# Editing a minibinder against a Pseudomonas thioredoxin family protein

The target was a thioredoxin family protein from Pseudomonas, possibly a single domain of it. Its binding site spanned helices and loops, with hydrophobic side chains lying beside a cluster of acidic ones.

Target sequence: MSLRPVTRLDQLQALLDDCTRQRPAMVMVGSASCPPCCTMHPGVARLGSQHPQVDFHYFNVDLFEDHPQEPALTLLFQSLSLHYLPSHILLPVAGPNLVVCATSITRLIDALTEHHILRRAPFHARRPDHRLLQRHRPRPRRQLQVRRLRRVGDRAQGR

Starting minibinder, 81 residues: MSEEERKALFDGLIDKALAKKGVDRSQNVYARFGSPRLYRRPRAFKSEEDVRAALEFYGLNKFGVDAKEVYEIVKKLLAAM

The two are predicted to dock like this:
């Protein structure tokens, strides 16, 4: 499956706490009743098929509405500064885990490339994308969480 | 009152507050998690402070969801039981 479901809180926590991963990963956080999530989901699944060296996951928050573990998930999301759907938890091999709120595949690809989850294609047949050089410009419309979050970057001893 | 009718009342109040901030409730994970806490178990809220604590836990107070307005709905629902 190109977009592996994560259905339990302990599964999600284990992905976040993994200090020994040899393969970069990502968790899309979404809902079946969130229109931008539904629009984006097929494109994220295609990324998973196109990049078999990366582990792509989907975490459906619908499973936790009125669930006994929902308060613990809320605290986890607060610690990640994860507020809006869809959000993507980036899990690089080296460096901190990050949360990015992106509603377009193009912006997600840019973020995955910037944070070393996807490899940049060698330029020979195309020009550089000058928009990457401008990502320091203000993005005030909605939450853009390209900030480095270190909540799980301390690595649990013994994993 | 049915669970769907209770949901509509609380979601409507939440939507009104979030709309003033330009936020869609379907995209705000804390509104999605907090709404069922309000409409499914209104008996859990014995005072306005109980409502305020729940709203603060989800950060919904920062989006303008007012504890007084929520508790007035809770009181009306309990009185209709």
């Amino acid at each position: 499956m190109s977009l592996r479901p994560v259905t339990r809180l302990d599964q999600l926590q284990a992905l976040l706490d993994d200090c020994t991963r040899q393969r970069p990963a990502m968790v899309m956080v979404g809902s079946a009743s969130c229109p931008p999530c539904c629009t984006m989901h097929p494109g994220v699944a295609r990324l998973g098929s196109q990049h078999p060296q990366v582990d792509f996951h989907y975490f459906n928050v619908d499973l936790f509405e009125d669930h006994p573990q929902e308060p613990a998930l809320t605290l986890l999301f607060q610690s990640l500064s994860l507020h809006y759907l869809p959000s993507h938890i980036l899990l690089p091999v080296a460096g901190p885990n990050l949360v990015v709120c992106a509603t377009s595949i193009t912006r997600l690809i840019d973020a995955l490339t910037e944070h070393h989850i996807l490899r940049r294609a060698p330029f020979h047949a195309r020009r550089p994308d000058h928009r990457l050089l401008q990502r320091h410009r203000p993005r005030p419309r909605r939450q853009l969480q390209v900030r480095r979050l270190r909540r799980v970057g301390d690595r649990a001893q013994g994993r | 009152m049915s669970e769907e009718e209770r949901k509509a009342l609380f979601d409507g109040l939440i939507d009104k507050a979030l709309a003033k901030k330009g936020v869609d409730r379907s995209q705000n994970v804390y509104a999605r998690f907090g709404s069922p806490r309000l409409y499914r178990r209104p008996r859990a809220f014995k005072s306005e402070e109980d409502v305020r604590a729940a709203l603060e836990f989800y950060g919904l107070n920062k989006f303008g969801v007012d504890a007084k307005e929520v508790y007035e709905i809770v009181k009306k629902l309990l009185a209709a039981m």

Every structure and outcome here was predicted by computation, and none was measured.

In the starting model, the binder's second helix placed Val29, Tyr30 and Phe33 around target Phe77, while binder Arg32, Arg40 and Arg41 met the acidic cluster. The preceding binder loop lay against target Tyr84 and Leu85, and the third helix contributed Phe57 and Tyr58. A script chose the edits, applying each pair to the best design so far.

## Step 1: F33G+F57H

Predicted binding under F33G+F57H was severely impaired. Binder Phe33 had nestled among target residues including Val61, Phe64, Leu73 and Phe77, while Phe57 covered target Pro71, Thr74 and Leu75. The variant could not be placed reliably. Glycine removes one ring and histidine makes the other more polar, so lost hydrophobic packing was a likely cause.

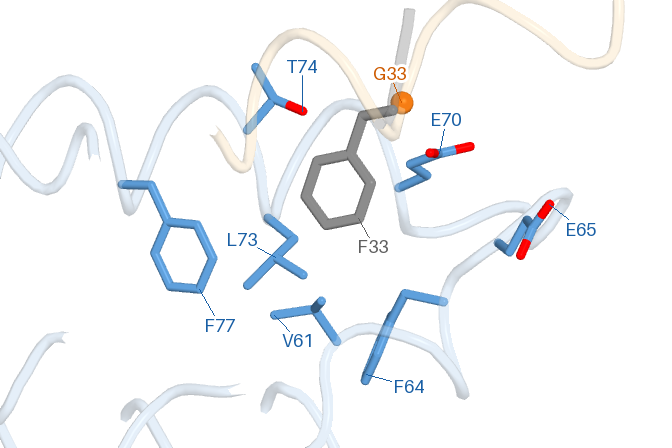
F33G near target Val61, Phe64 and Leu73, with the old side chain gray, the new one orange and target residues blue. Each close-up shows one of several predicted models, with close polar atoms joined by dashes; a bond that most other predictions lack is treated as absent in the text.

## Step 2: V23W+R32Q

After V23W+R32Q, modelled binding deteriorated sharply. In the binder's loop, tryptophan rested on target Tyr84 as valine had. Binder Arg32 had hydrogen-bonded to target Ser31 and Ser33 and formed salt bridges with Asp62 and Glu65, whereas glutamine only grazed that area in this model. Either edit could have been responsible.

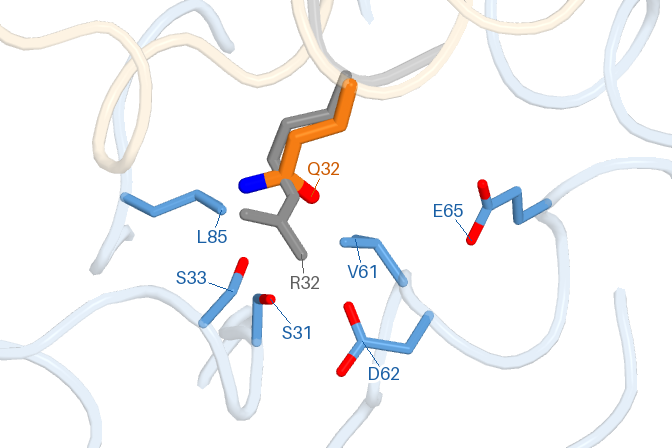
R32Q among target Ser31, Ser33, Asp62 and Glu65.

## Step 3: R32L+F57L

For R32L+F57L, the computed verdict was strongly detrimental. No dependable pose emerged. Leucine cannot reproduce binder Arg32's polar contacts, and it offers target Pro71 and Leu75 less surface than Phe57 did, but this step could not separate the two effects.

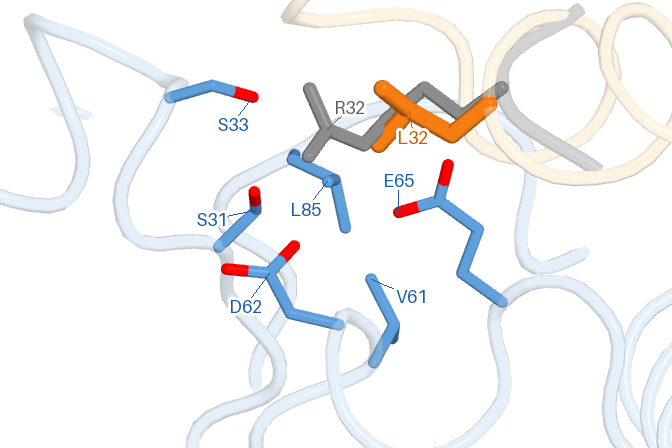
R32L beside target Val61, Asp62 and Glu65.

## Step 4: N28H+P36A

In this model, N28H+P36A appeared to leave the binder better at binding the target. Binder Asn28 had only brushed target His83 and Tyr84, while histidine settled against Tyr84. In the second helix, Ala36 touched target Glu65 where proline had touched Asp66. Binder Val29 also gained target Val61, although Arg40 lost its salt bridge to target Asp66 and Phe33 lost target Phe77.

The added ring contact may have helped, as may alanine's better fit to a helix. Both edits were carried forward.

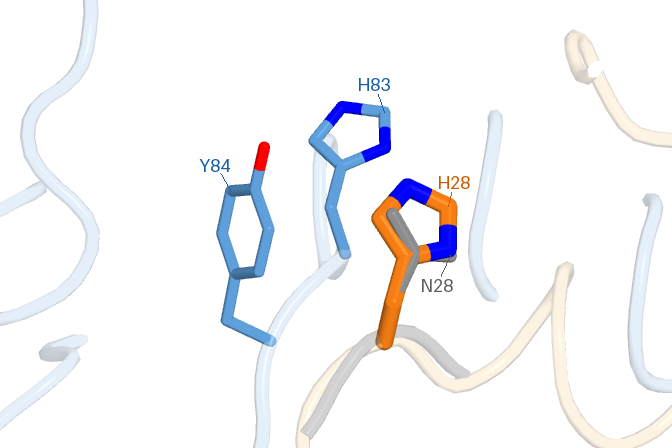
N28H next to target His83 and Tyr84.

## Step 5: Y30Q+F33E

Under Y30Q+F33E, predicted binding was badly impaired. Binder Tyr30 had lain against target Thr74, Phe77, Gln78 and His83 and hydrogen-bonded to the nearby backbone. The variant had no trustworthy pose. It lacked two interface rings, and glutamate probably suited neither the hydrophobic nor the acidic neighbors of binder position 33.

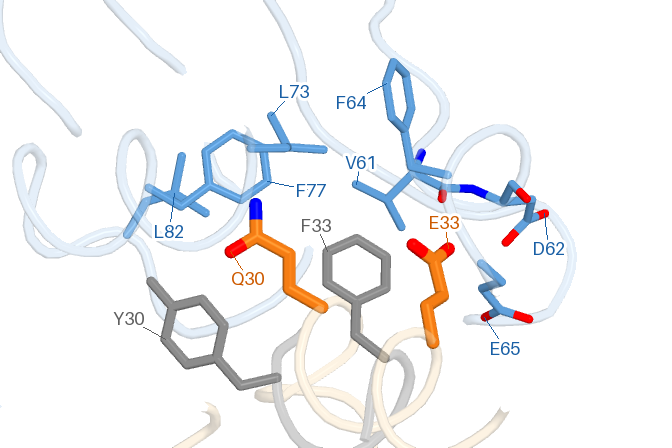
Y30Q+F33E laid onto the earlier design's pose, near target Phe64, Glu65 and Phe77.

## Step 6: H28N+R32L

After H28N+R32L, modelled binding remained comparable, and the edits were not kept. Binder Asn28 again only skimmed target Tyr84, and Leu32 gave up arginine's hydrogen bonds and salt bridges. Binder Arg40 picked up target Glu65, perhaps compensating. Arg32 therefore looked dispensable here, which cast suspicion on F57L in step 3.

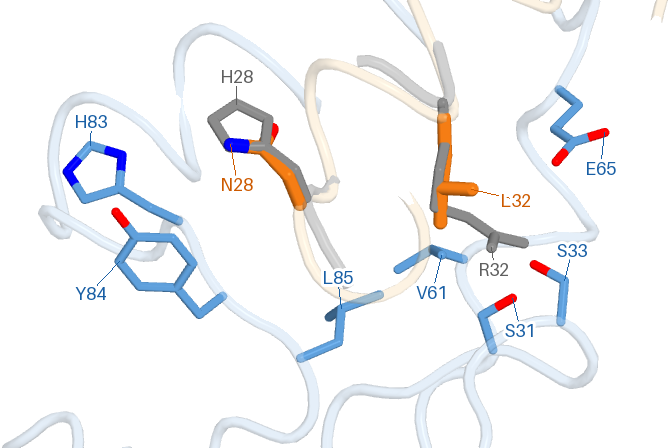
H28N+R32L with target Glu65, His83 and Tyr84.

## Step 7: Q27E+F33N

The Q27E+F33N variant was predicted to be highly detrimental to binding. Binder Gln27, in the loop, had touched target Pro36 and hydrogen-bonded to the Leu85 backbone. No reliable pose remained. Glutamate lacks glutamine's side-chain hydrogen bond donor, and small, polar asparagine is an unlikely substitute for Phe33, so both edits were plausible culprits.

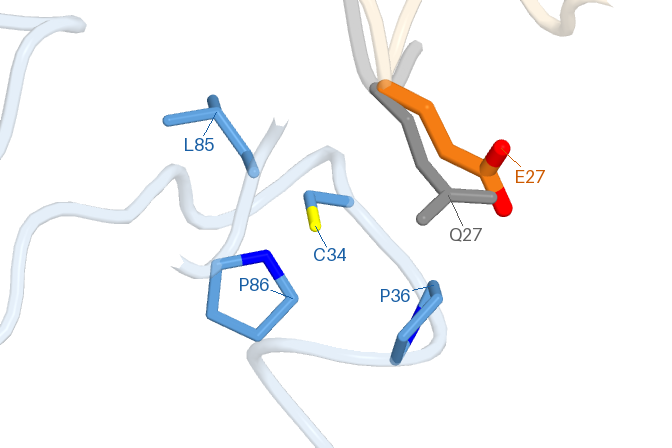
Q27E near target Cys34, Pro36 and Leu85.

## Step 8: R32E+F57V

In the model, R32E+F57V left the binder far worse at binding, with no convincing placement. Glutamate at binder position 32 would face target Asp62 and Glu65, probably turning attraction into repulsion. Valine may also have been too short to cover Phe57's patch of target helix.

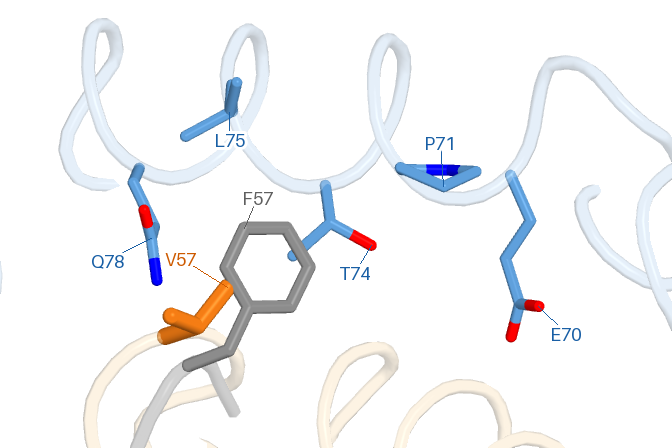
F57V beside target Pro71, Thr74 and Leu75.

## Step 9: H28P+R41Y

Expected binding under H28P+R41Y was greatly impaired, and the pose became uncertain. Binder Arg41, in the loop after the second helix, had formed a salt bridge with target Asp66 that neutral tyrosine cannot make. Proline removed the histidine ring lying on target Tyr84 and may have constrained the binder's backbone.

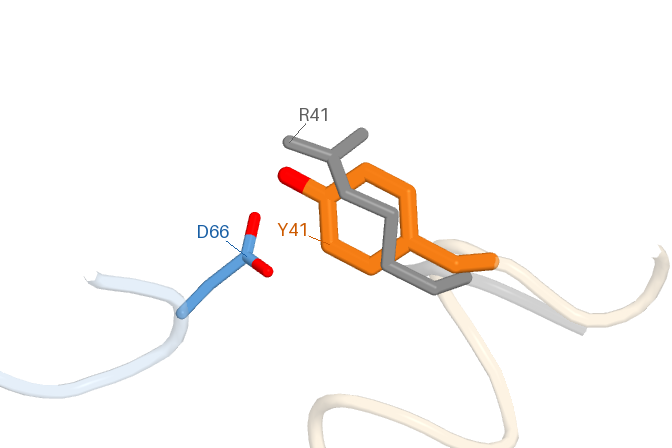
R41Y laid onto the earlier design's pose, beside target Asp66.

## Step 10: K21E+V23D

After K21E+V23D, computed binding deteriorated steeply. Binder position 21, in the first helix, had no lasting target contact before or after. Asp23 kept valine's contact with target Tyr84 and even added a hydrogen bond, so these contacts do not explain the drop. Added negative charge against an acidic site is one possibility.

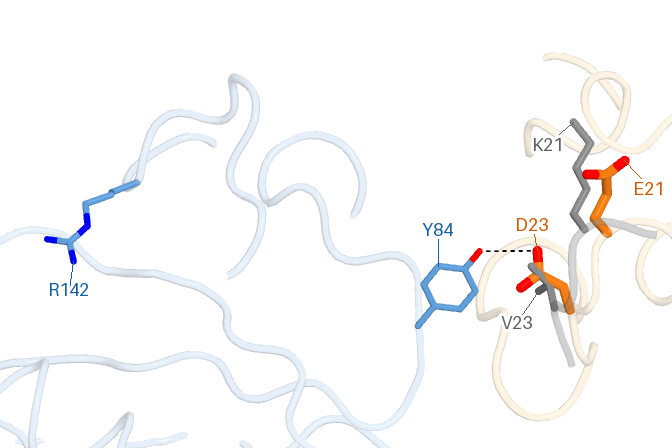
K21E+V23D with target Tyr84 and Arg142.

## Step 11: Y30N+Y58R

The prediction for Y30N+Y58R was strongly unfavorable. Binder Asn30 scarcely reached target Thr74 and Gln78, losing tyrosine's packing and hydrogen bonds. Binder Tyr58 had hydrogen-bonded to target Glu70 and leaned on it and Thr74, while arginine made just a salt bridge to Glu70. That charge pair apparently could not make up for two lost rings.

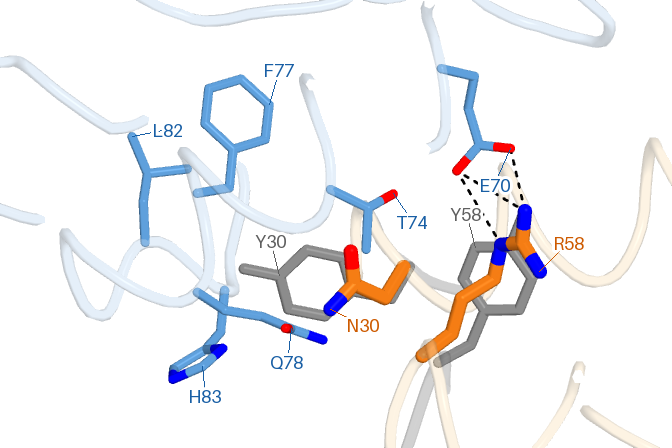
Y30N+Y58R near target Glu70, Thr74 and Gln78.

## Step 12: H28L+R40N

In this model, H28L+R40N seemed to leave binding no better or worse. Binder Leu28 kept histidine's contact with target Tyr84 and added His83, while Asn40, in the second helix, touched target Asp66 as arginine had. Both positions looked tolerant, but neither edit was adopted.

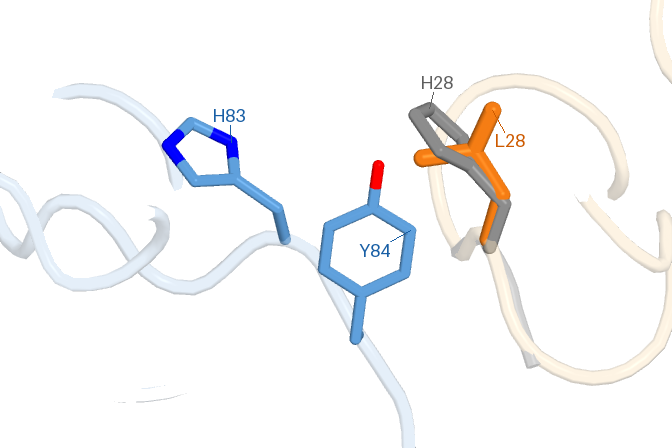
H28L alongside target His83 and Tyr84.

## Step 13: K21M+R37Y

Predicted binding under K21M+R37Y was preserved. Binder position 21 still made no consistent contact, and Tyr37 lost only arginine's glancing touch on target Glu70. Their peripheral locations probably explain the result, although the binder shed some contacts with target Leu85. The step 4 design remained the best so far.

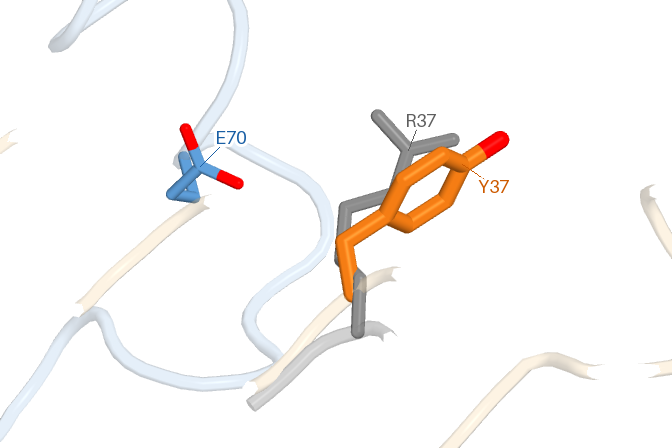
R37Y with target Glu70.

## Step 14: V23I+F33V

After V23I+F33V, modelled binding deteriorated greatly. Binder Val33 reached only target Glu70, abandoning Val61, Phe64, Glu65 and Leu73, and Ile23 loosened the contact with target Tyr84. The extensive loss at position 33 suggested that a hydrophobic side chain there also needs reach, though the loop edit may have contributed.

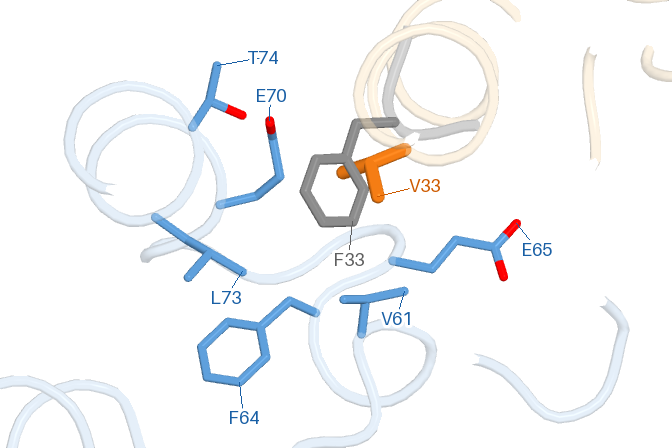
F33V among target Val61, Phe64, Glu70 and Leu73.

## Step 15: F33M+R40Y

For F33M+R40Y, the computed verdict was detrimental. Binder Met33 retained most of phenylalanine's partners but missed target Leu73, and Tyr40 hardly met target Asp66, where arginine had rested. The decline was milder than in the other steps that replaced Phe33, perhaps because long, nonpolar methionine partly fills the same space.

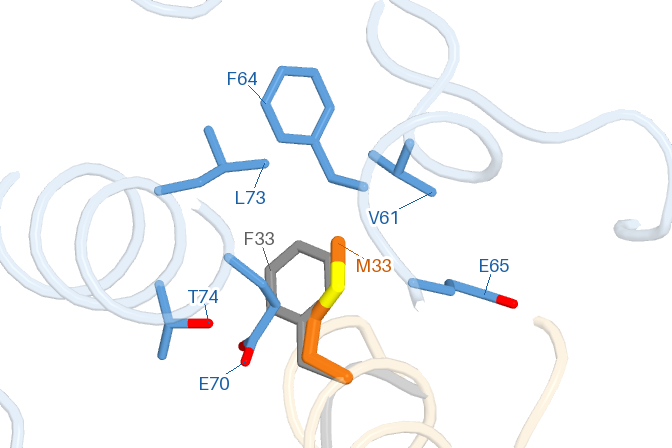
F33M near target Val61, Phe64 and Leu73, with the old binder laid onto the new pose.

## Step 16: V29F+Y30F

In the model, V29F+Y30F left binding about where it was, and the pair was set aside. Binder Phe29 kept the backbone hydrogen bond to target His83 while trading packing on His83 and Leu85 for Leu73 and Thr74. Binder Phe30 retained tyrosine's packing without its hydrogen bonds, suggesting that the ring mattered more than the hydroxyl.

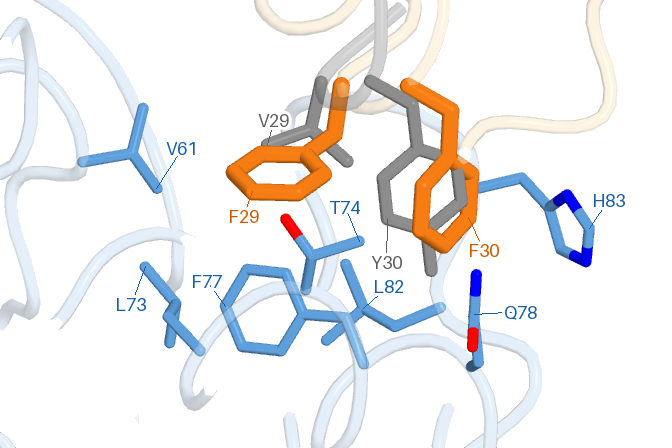
V29F+Y30F around target Thr74, Phe77 and His83.

## Step 17: V23A+R41E

Under V23A+R41E, expected binding was severely impaired. Binder Ala23 no longer held valine's contact with target Tyr84, and Glu41 replaced the salt bridge to target Asp66 with a close pairing of negative charges. Lost packing and repulsion could both have contributed.

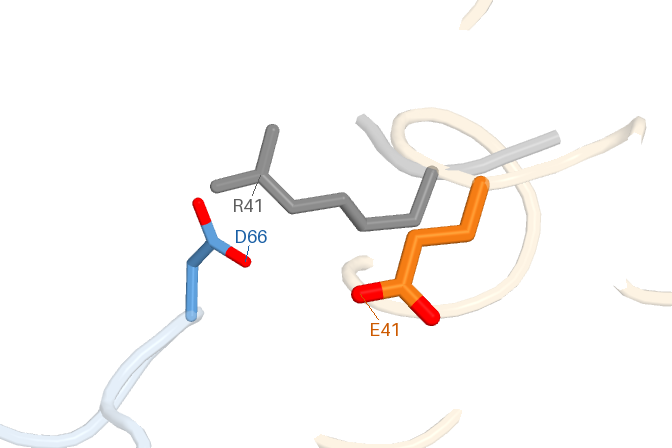
R41E next to target Asp66.

## Step 18: R32Q+G34L

After R32Q+G34L, predicted binding improved, and both edits were kept. Binder Gln32 gave up arginine's salt bridges but hydrogen-bonded to target Ser31, Asp62 and Glu65, while binder Arg40 gained a salt bridge to Glu65. Leu34, like the glycine it replaced, made no persistent target contact, but it may have steadied the second helix, since leucine favors helices far more than glycine does.

R32Q had fared very differently in step 2, with another partner edit and background, so glutamine alone cannot take the credit.

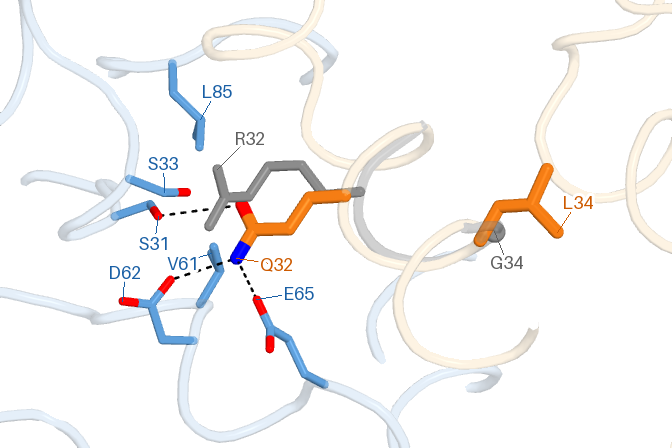
R32Q+G34L near target Ser31, Asp62 and Glu65.

## The final design

The overall best design came from step 18 and carried N28H+R32Q+G34L+P36A. It was predicted to bind far better than the starting design, with a confidently modelled interface.

Final sequence: MSEEERKALFDGLIDKALAKKGVDRSQHVYAQFLSARLYRRPRAFKSEEDVRAALEFYGLNKFGVDAKEVYEIVKKLLAAM

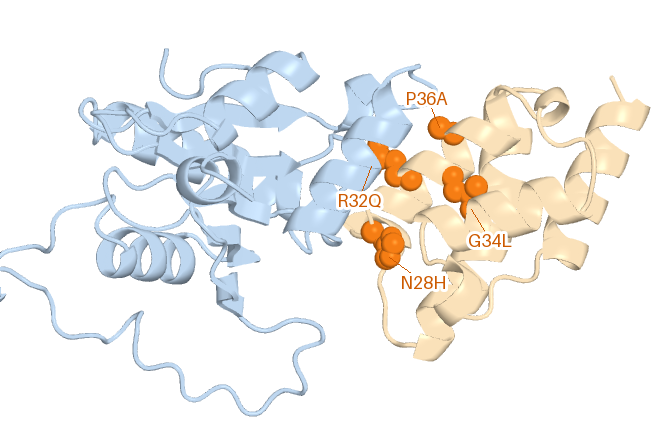
The final complex, with the target pale blue, the binder pale orange and side chains that differ from the start as orange spheres.

## What this target wants from a binder

Because edits always came in pairs, preferences at single positions are inferences. The predictions favor an aromatic core at binder positions 30, 33, 57 and 58. Phe33 reaches target Val61, Phe64 and Leu73, and every variant replacing it fared worse. Position 30 accepts tyrosine or phenylalanine, while Phe57 and Tyr58 cover the target helix around Thr74.

Along the target's His83 to Leu85 loop, the models favor valine at binder position 23, with Gln27 and residue 29 supplying backbone hydrogen bonds. Position 28 tolerates histidine, leucine or asparagine. At the acidic cluster, they favor binder Arg41 opposite target Asp66, while position 32 can do without a charge, and hydrogen-bonding glutamine suits it in the final design. Helix-friendly residues at binder positions 34 and 36 may support this arrangement.

The predictions argue against shrinking the core rings or replacing them with polar side chains, and against acidic residues at binder positions 23, 27, 32, 33 and 41, especially where they would face the target's own acids.